The target was the HicB-like antitoxin of toxin-antitoxin system domain-containing protein from Desulfovibrionaceae.

Target sequence: MYFPAAVFMEQGKAVGVSLPDIPGCNTAGESLEEALANVQEAVELALDDASERPVPSDFAAHAGSPEYAGAVWALVNVDLGFLDARTVRVNITLPAGTLEEIDRAASGRGLSRSAFLVQAARREMVRA

Starting minibinder sequence: SVEIYYKDGYLIVEGGNTILFVNDADIAIEVLEQFFDITEDLIEEIKEAFEEGKDKEIELEDEN

A model of the two together, with the target as the first chain:
């Protein structure tokens, strides 16, 4: 997913990059290429405890702001797949005997109930 | 591969996971110098693009 990135280049200085649509997402590099390569990690750190997915805007909305004066604008492809790995609490109901069998199987593999259920579900989802 | 073209007041540099939009000729030259050795002919072509303001594709000599 492409996000606008403000790139700040000054002679003799590190290159800075800020993503307006991802609060607190700032990174840098000794070169333009390094700074841009650091964006994915900076996004992951900025969104470590985020509850909502960011939505990219048009950089034209930011280019007139004094905050981004002198920036070179880029679109950077950001992988937000790590947000899908976060844990969500759910409530389910199961037959009592089946739950005992699940817990026994999970314990025998050194897994929590949740870990076992995720593993079993993932295995079943790849079956044709 | 890298694609370079001028459109609507921007030199656009597309490559990998990034698309750069540069609205100044001197900055565009500085940006491109960070990625490869550019020729004096390429520098002049970039300056002419900003001066003329006409959409055009910019050719790289080492493009495959």
């Amino acid at each position: 997913m492409y996000f606008p990135a403000a790139v700040f280049m000054e002679q003799g200085k590190a290159v800075g990059v800020s993503l307006p649509d991802i609060p607190g997402c700032n990174t840098a590099g000794e070169s333009l290429e390094e700074a841009l390569a650091n964006v994915q990690e900076a996004v992951e750190l900025a969104l470590d405890d985020a509850s909502e997915r960011p939505v990219p805007s048009d950089f034209a909305a930011h280019a007139g702001s004094p905050e981004y004066a002198g920036a070179v604008w880029a679109l950077v492809n950001v992988d937000l797949g790590f947000l899908d790995a976060r844990t969500v609490r759910v409530n389910i109901t199961l037959p009592a005997g089946t739950l005992e069998e699940i817990d026994r199987a999970a314990s025998g593999r050194g897994l929590s109930r949740s870990a076992f259920l995720v593993q079993a579900a993932r295995r079943e989802m790849v079956r044709a | 591969s890298v694609e370079i073209y001028y459109k609507d007041g921007y030199l656009i540099v597309e490559g990998g996971n990034t698309i750069l939009f540069v609205n100044d000729a001197d900055i565009a030259i500085e940006v491109l110098e960070q990625f490869f050795d550019i020729t004096e002919d390429l520098i002049e072509e970039i300056k002419e693009a900003f001066e003329e303001g006409k959409d055009k594709e910019i050719e790289l000599e080492d493009e495959n």

All structures and binding effects here were computed rather than measured, so they may be mistaken.

The first variant, Q34F in the binder's first helix, was predicted to impair binding. Q34 had rested against target L32 and hydrogen-bonded to its backbone. Phenylalanine, whose side chain cannot make that bond, lay against target M9 instead. The new hydrophobic contact apparently did not repay the exchange, and the starting design remained the current lead.

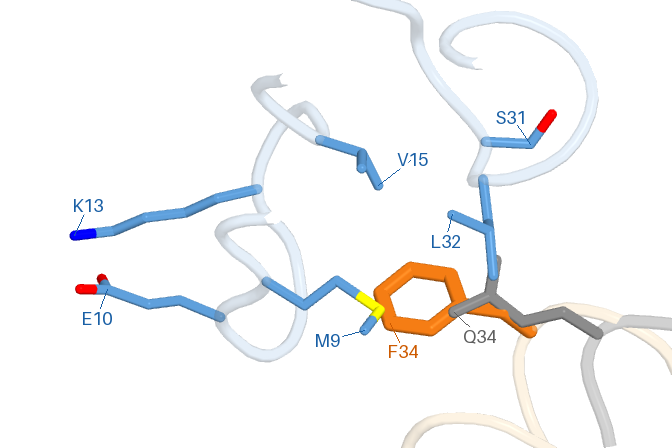
Binder Q34F, with the old side chain in gray, the new one in orange and target residues, including M9 and L32, in blue. Here and below, any dashes link polar atoms that lie close in one sampled model; some don't hold up in repeat predictions, and the text doesn't count them.

With F35L, one residue along the same helix, the modelled interface improved. F35 had contacted only target L32, whereas leucine reached both L32 and E33 on the target helix. The smaller, more flexible side chain probably fitted this surface better than a rigid ring while keeping it covered with hydrocarbon. This variant became the current lead.

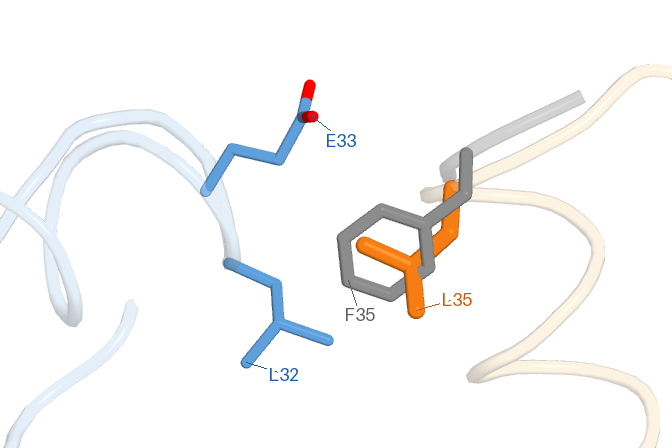
Binder F35L beside target L32 and E33.

The pair I19V, in the binder's third strand, and V31E, in its first helix, was strongly disfavored by the calculation. In the current lead, I19 lay against target Y2 and made a backbone hydrogen bond with target L75, while V31 met target M9. The variant could not be placed reliably on the target. A carboxylate in a hydrophobic contact is a plausible cause, but shortening residue 19 may also have mattered. Neither change was kept.

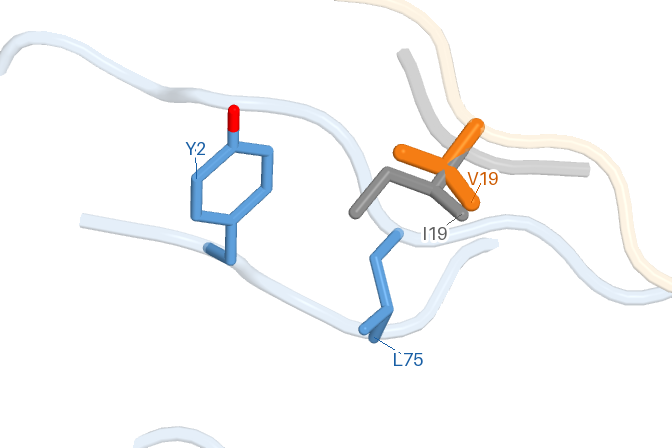
Binder I19V near target Y2 and L75, with the variant superimposed on the earlier design's pose.

F21I, also in the third strand, underperformed in silico and was dropped. Like phenylalanine, isoleucine touched target F59 and L75 and kept the backbone hydrogen bond to target W73. Binder I19 even gained packing against L75, so the contacts alone did not explain the loss. A flat aromatic ring may simply fill the space beside F59 better than a branched aliphatic group.

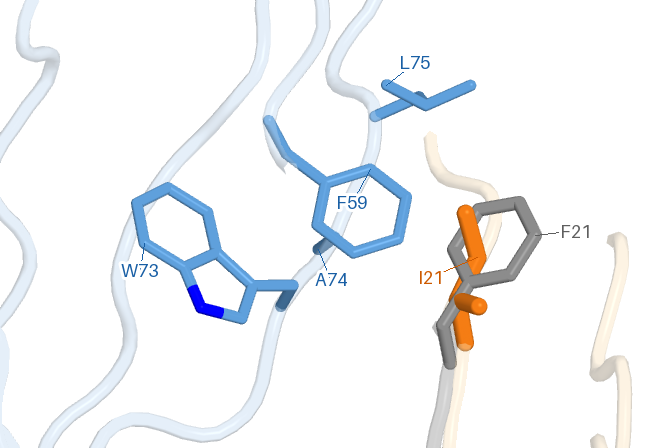
Binder F21I among target F59, W73, A74 and L75.

When L20M and F21N were made together in that strand, the modelled interface deteriorated sharply. L20 had covered target A74, next to the contacts of F21 with target F59 and L75, but the variant had no dependable binding position. A small polar amide seems a poor substitute for a ring on that hydrophobic patch, although the methionine's share could not be separated out. The current lead stood.

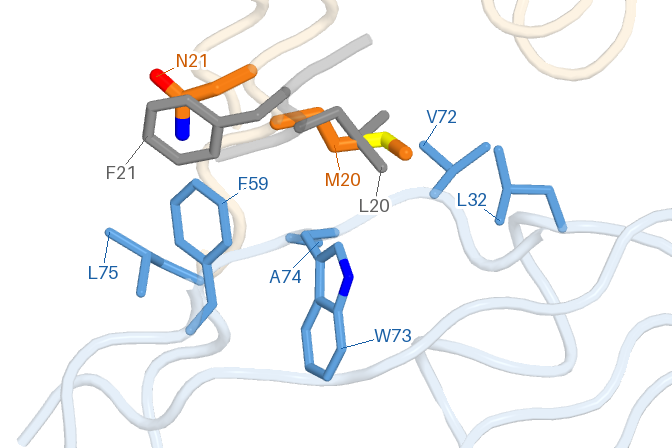
Binder L20M and F21N, with target residues including F59, W73, A74 and L75.

The next variant combined Q34R in the first helix with K56R in the fourth strand, and was predicted to improve binding. Residue 34 gave up its hydrogen bond to the backbone of target L32 and settled against target M9. Residue 56 had no persistent target contact as either lysine or arginine. That makes Q34R the likelier contributor, though it was not tested alone. Phenylalanine had made a similar switch to M9 and fared poorly, so reaching M9 was not sufficient. Arginine may suit this spot because its flexible stem can lie on methionine while its charged tip stays in water. Both changes joined F35L in the current lead.

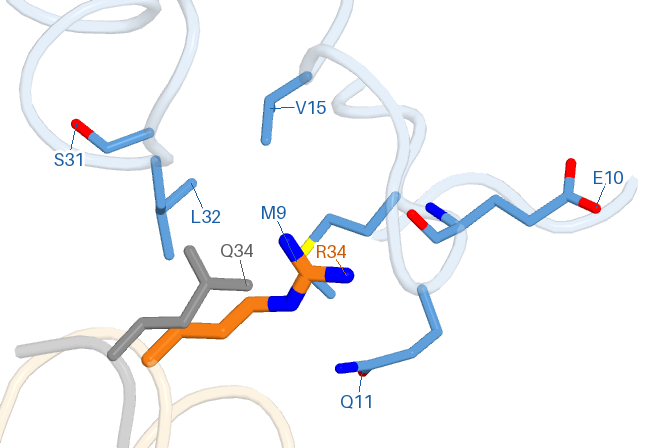
Binder Q34R, with target residues including M9, E10, Q11 and L32.

F36I, in the loop after the first helix, was disfavored by the calculation and discarded. Neither side chain engaged the target steadily, and binder Y10 gained contact with target F59, so the contacts offered no clear reason. The phenylalanine might help to support the binder's own fold.

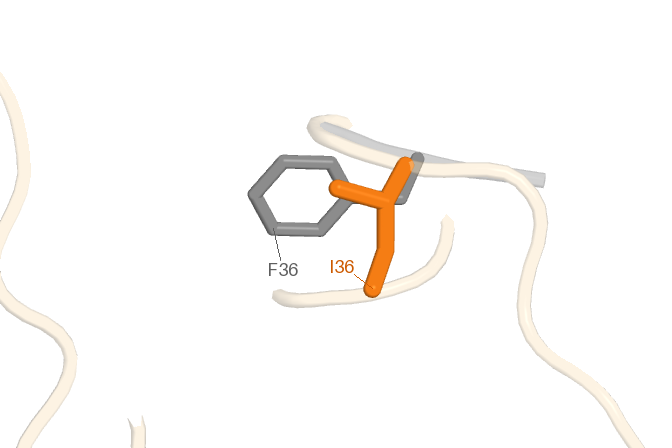
Binder F36I, with no target residue close enough to be drawn.

L35I, at the end of the first helix, underperformed the current lead in silico. Isoleucine kept the contact with target L32 but lost the one with target E33, while binder Y10 again settled against target F59. Since the two residues are isomers, shape was the likely issue: isoleucine branches next to the backbone, which shifts its bulk and suits a helix less well. Leucine stayed.

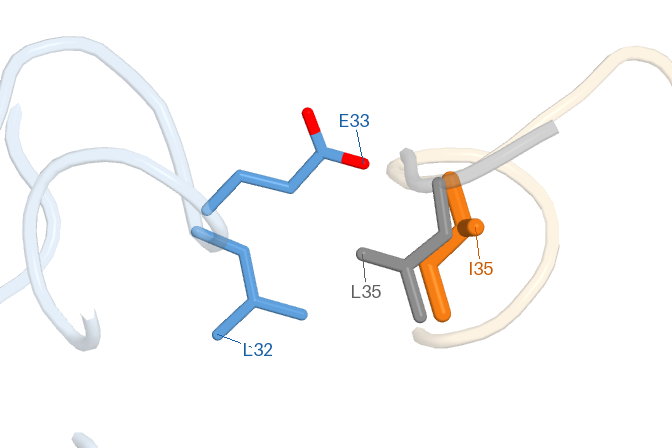
Binder L35I next to target L32 and E33.

E3K, in the binder's first strand, left predicted binding about the same. Neither residue made lasting contact with the target, which probably explains why a charge reversal was tolerated. Binder Y10 gained its contact with target F59 here too, without evident benefit. The change was not carried forward.

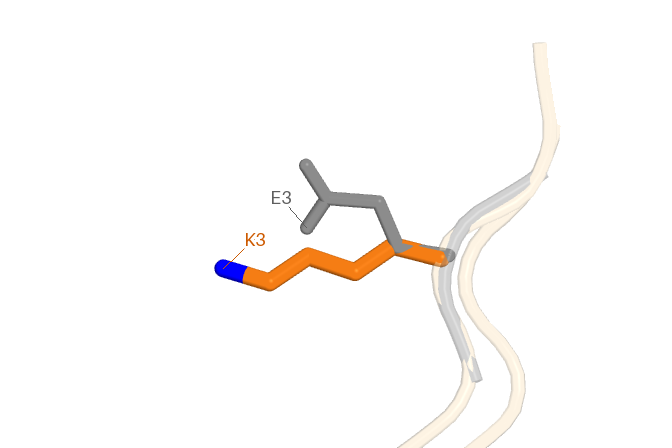
Binder E3K, with no target residue within drawing range.

Together, F21Y in the third strand and E30S in the first helix were predicted to impair binding. Tyrosine preserved the packing against target F59 and L75 and the backbone bond to target W73. E30 had only grazed target M9 and Q11, and serine made no steady contact at all. The cost could have come from that small loss, from serine's weaker preference for helices or from the tyrosine hydroxyl. Both changes were set aside.

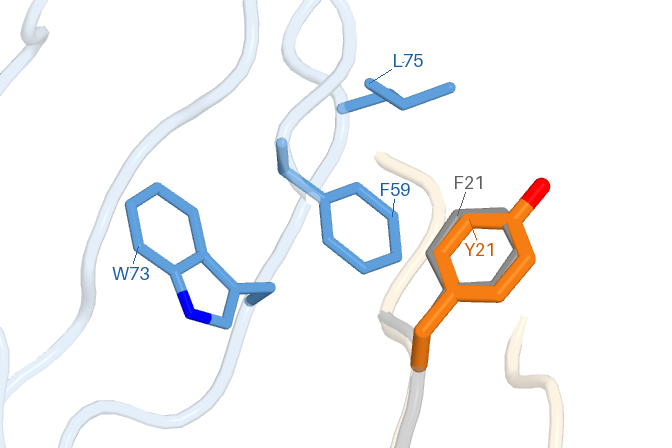
Binder F21Y with target F59, W73 and L75.

With E30M and L35W, both in the first helix, the modelled interface deteriorated severely. Methionine brushed target M9 but no longer Q11, and tryptophan contacted target L32 but not E33. A new hydrogen bond from binder R34 to the backbone of target K13 did not compensate. An oversized ring at position 35 would agree with the earlier advantage of leucine over phenylalanine, though E30M may have contributed. The current lead was retained.

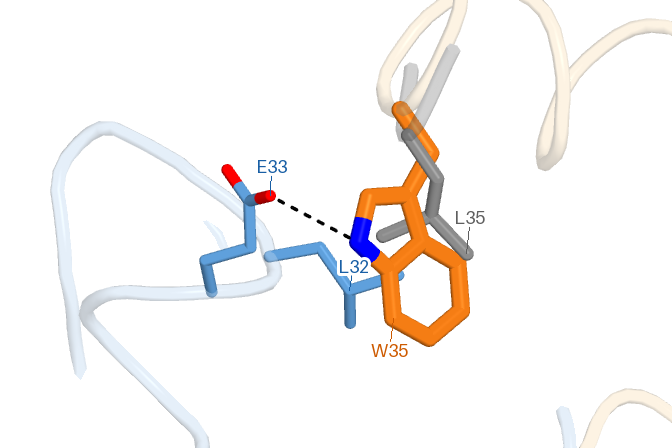
Binder L35W alongside target L32 and E33.

The calculation was essentially indifferent to D62E, in the loop at the binder's C-terminal end. The change lengthened the side chain while conserving its charge, and neither residue held a contact with the target. It was not adopted.

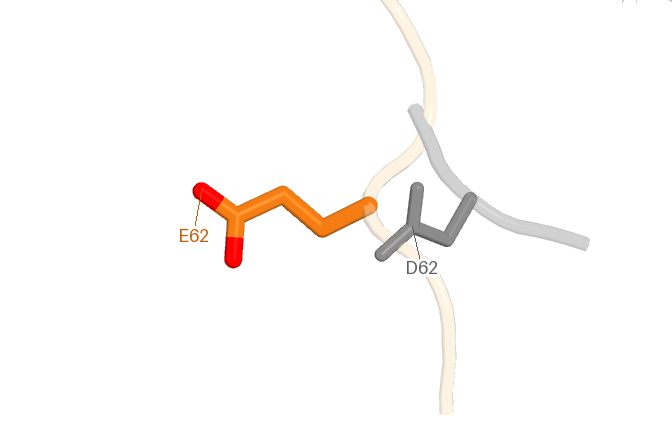
Binder D62E, with no target residue near enough to show.

T39S, in the loop following the first helix, performed about as well as the current lead in silico. The position had no stable contact with the target before or after, so the lost methyl group evidently mattered little. Threonine was kept.

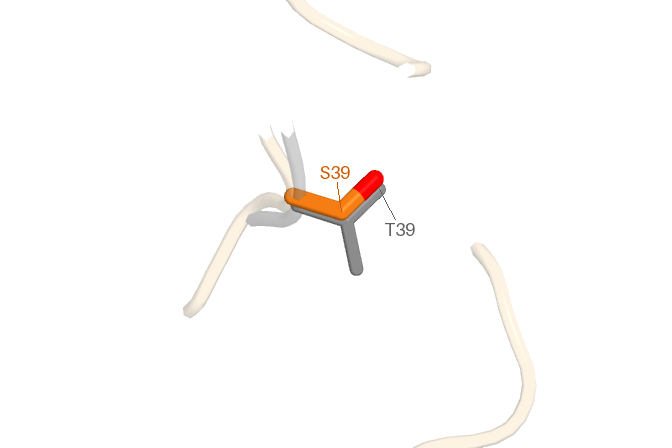
Binder T39S, with no target residue in the immediate vicinity.

V31Y, in the first helix, was predicted to impair binding greatly. Tyrosine still lay against target M9, as valine had, and binder Y10 and T18 gained contacts with target F59 and V76, respectively. The added contacts were thus no guide to the outcome. The large ring may have crowded the space between the helix and the target. Together with the earlier variant containing V31E, this suggested a need for a compact, nonpolar residue, and valine remained.

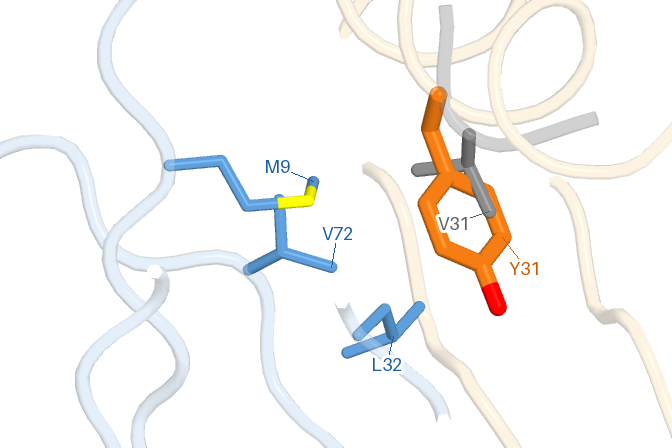
Binder V31Y among target M9, L32 and V72.

A variant carrying Y10W in the second strand and F21V in the third underperformed by a wide margin in silico. In the current lead, Y10 made glancing contact with target F59, and F21 covered target F59 and L75. After the changes, no trustworthy arrangement of the complex emerged. Losing the ring at position 21 had accompanied poor results before, but the bulkier tryptophan could also have interfered. Neither change was taken up.

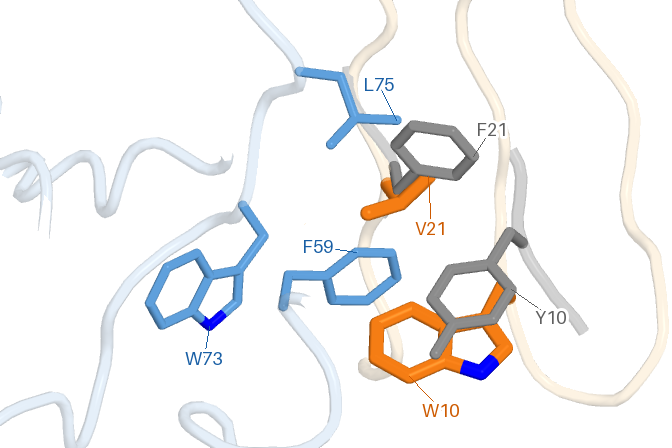
Binder F21V and Y10W with target F59, W73 and L75.

G15Y in the second strand, paired with I27V in the first helix, made no appreciable difference to predicted binding. Glycine had made no steady contact, whereas tyrosine lay against target E33 and hydrogen-bonded to it. Residue 27 skimmed target M9 and V72 in either form. Elsewhere, binder N17 traded its packing against target N77 for a hydrogen bond to that residue's backbone, and binder R34 picked up target L32. These gains may have been offset by the cost of desolvating polar groups or by the smaller residue at 27. The current lead was unchanged.

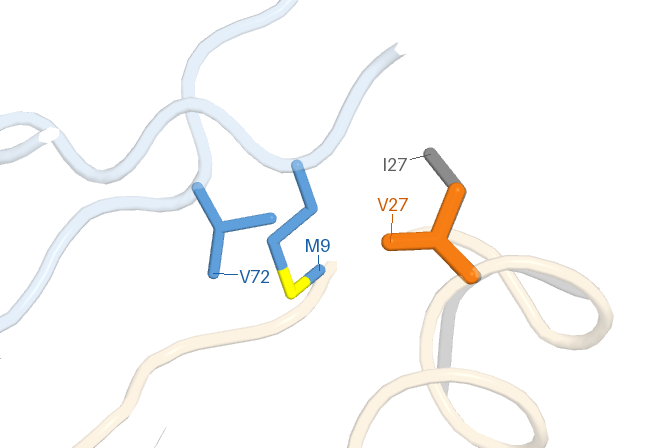
Binder I27V near target M9 and V72.

F21Y in the third strand, this time with E63A in the C-terminal loop, was neither favored nor disfavored by the calculation. Tyrosine again reproduced the contacts of phenylalanine with target F59, L75 and W73, and residue 63 had no regular partner on the target before or after. This suggested that tyrosine was tolerated and that E30S had been the costly part of the earlier pair, although a compensating effect of E63A could not be excluded. Neither change was retained.

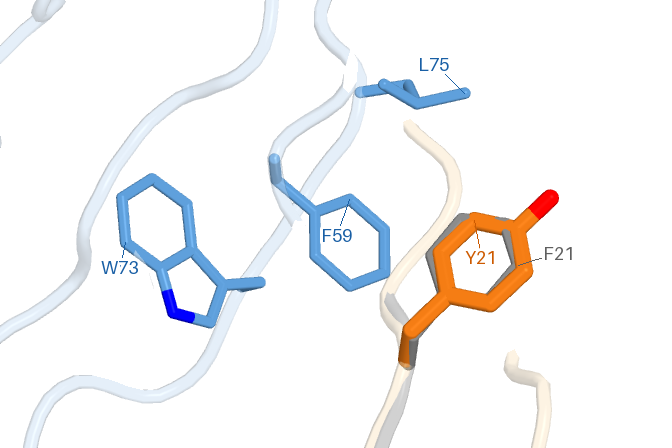
Binder F21Y shown against target F59, W73 and L75.

The best design overall carried Q34R, F35L and K56R. It far outperformed the starting design in silico, and its interface was predicted with confidence.

Final sequence: SVEIYYKDGYLIVEGGNTILFVNDADIAIEVLERLFDITEDLIEEIKEAFEEGKDREIELEDEN

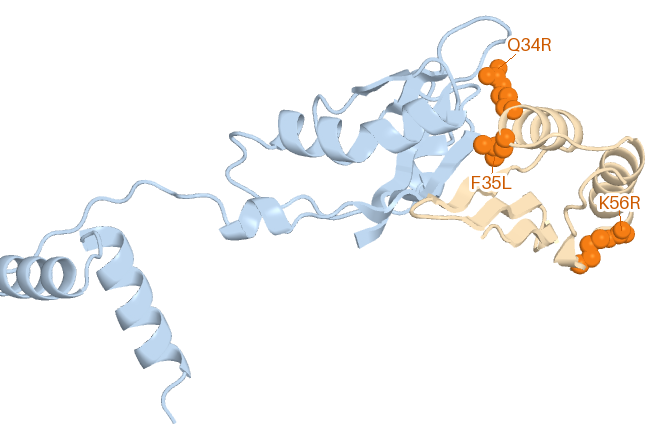
The whole final complex, with the target in pale blue, the binder in pale orange and the changed side chains R34, L35 and R56 as orange spheres.

For this target, the predictions favored a binder that paired a strand with the target's strand from W73 to N77. Binder N17, I19 and F21 supplied backbone hydrogen bonds to target N77, L75 and W73, respectively, while binder T18, I19 and L20 rested on target L36, Y2 and A74. Position 21 did best with an aromatic ring against target F59 and L75. Phenylalanine served and tyrosine appeared acceptable, but isoleucine was disfavored, as were the paired changes that included valine or asparagine.

On the binder's helix, the calculation favored a small hydrophobic valine at 31 against target M9, and leucine at 35 against target L32 and E33. At 34, the long, flexible arginine, introduced along with K56R, also lay on M9. The predictions argued against bulk and probably charge at 31, phenylalanine at 34, and aromatic or beta-branched residues at 35. They also supported keeping binder F36, despite its lack of a steady target contact, and more tentatively E30. Extra contacts alone did not reliably improve predicted binding, which seemed to depend more on side chains of suitable size and shape over the target's hydrophobic patches.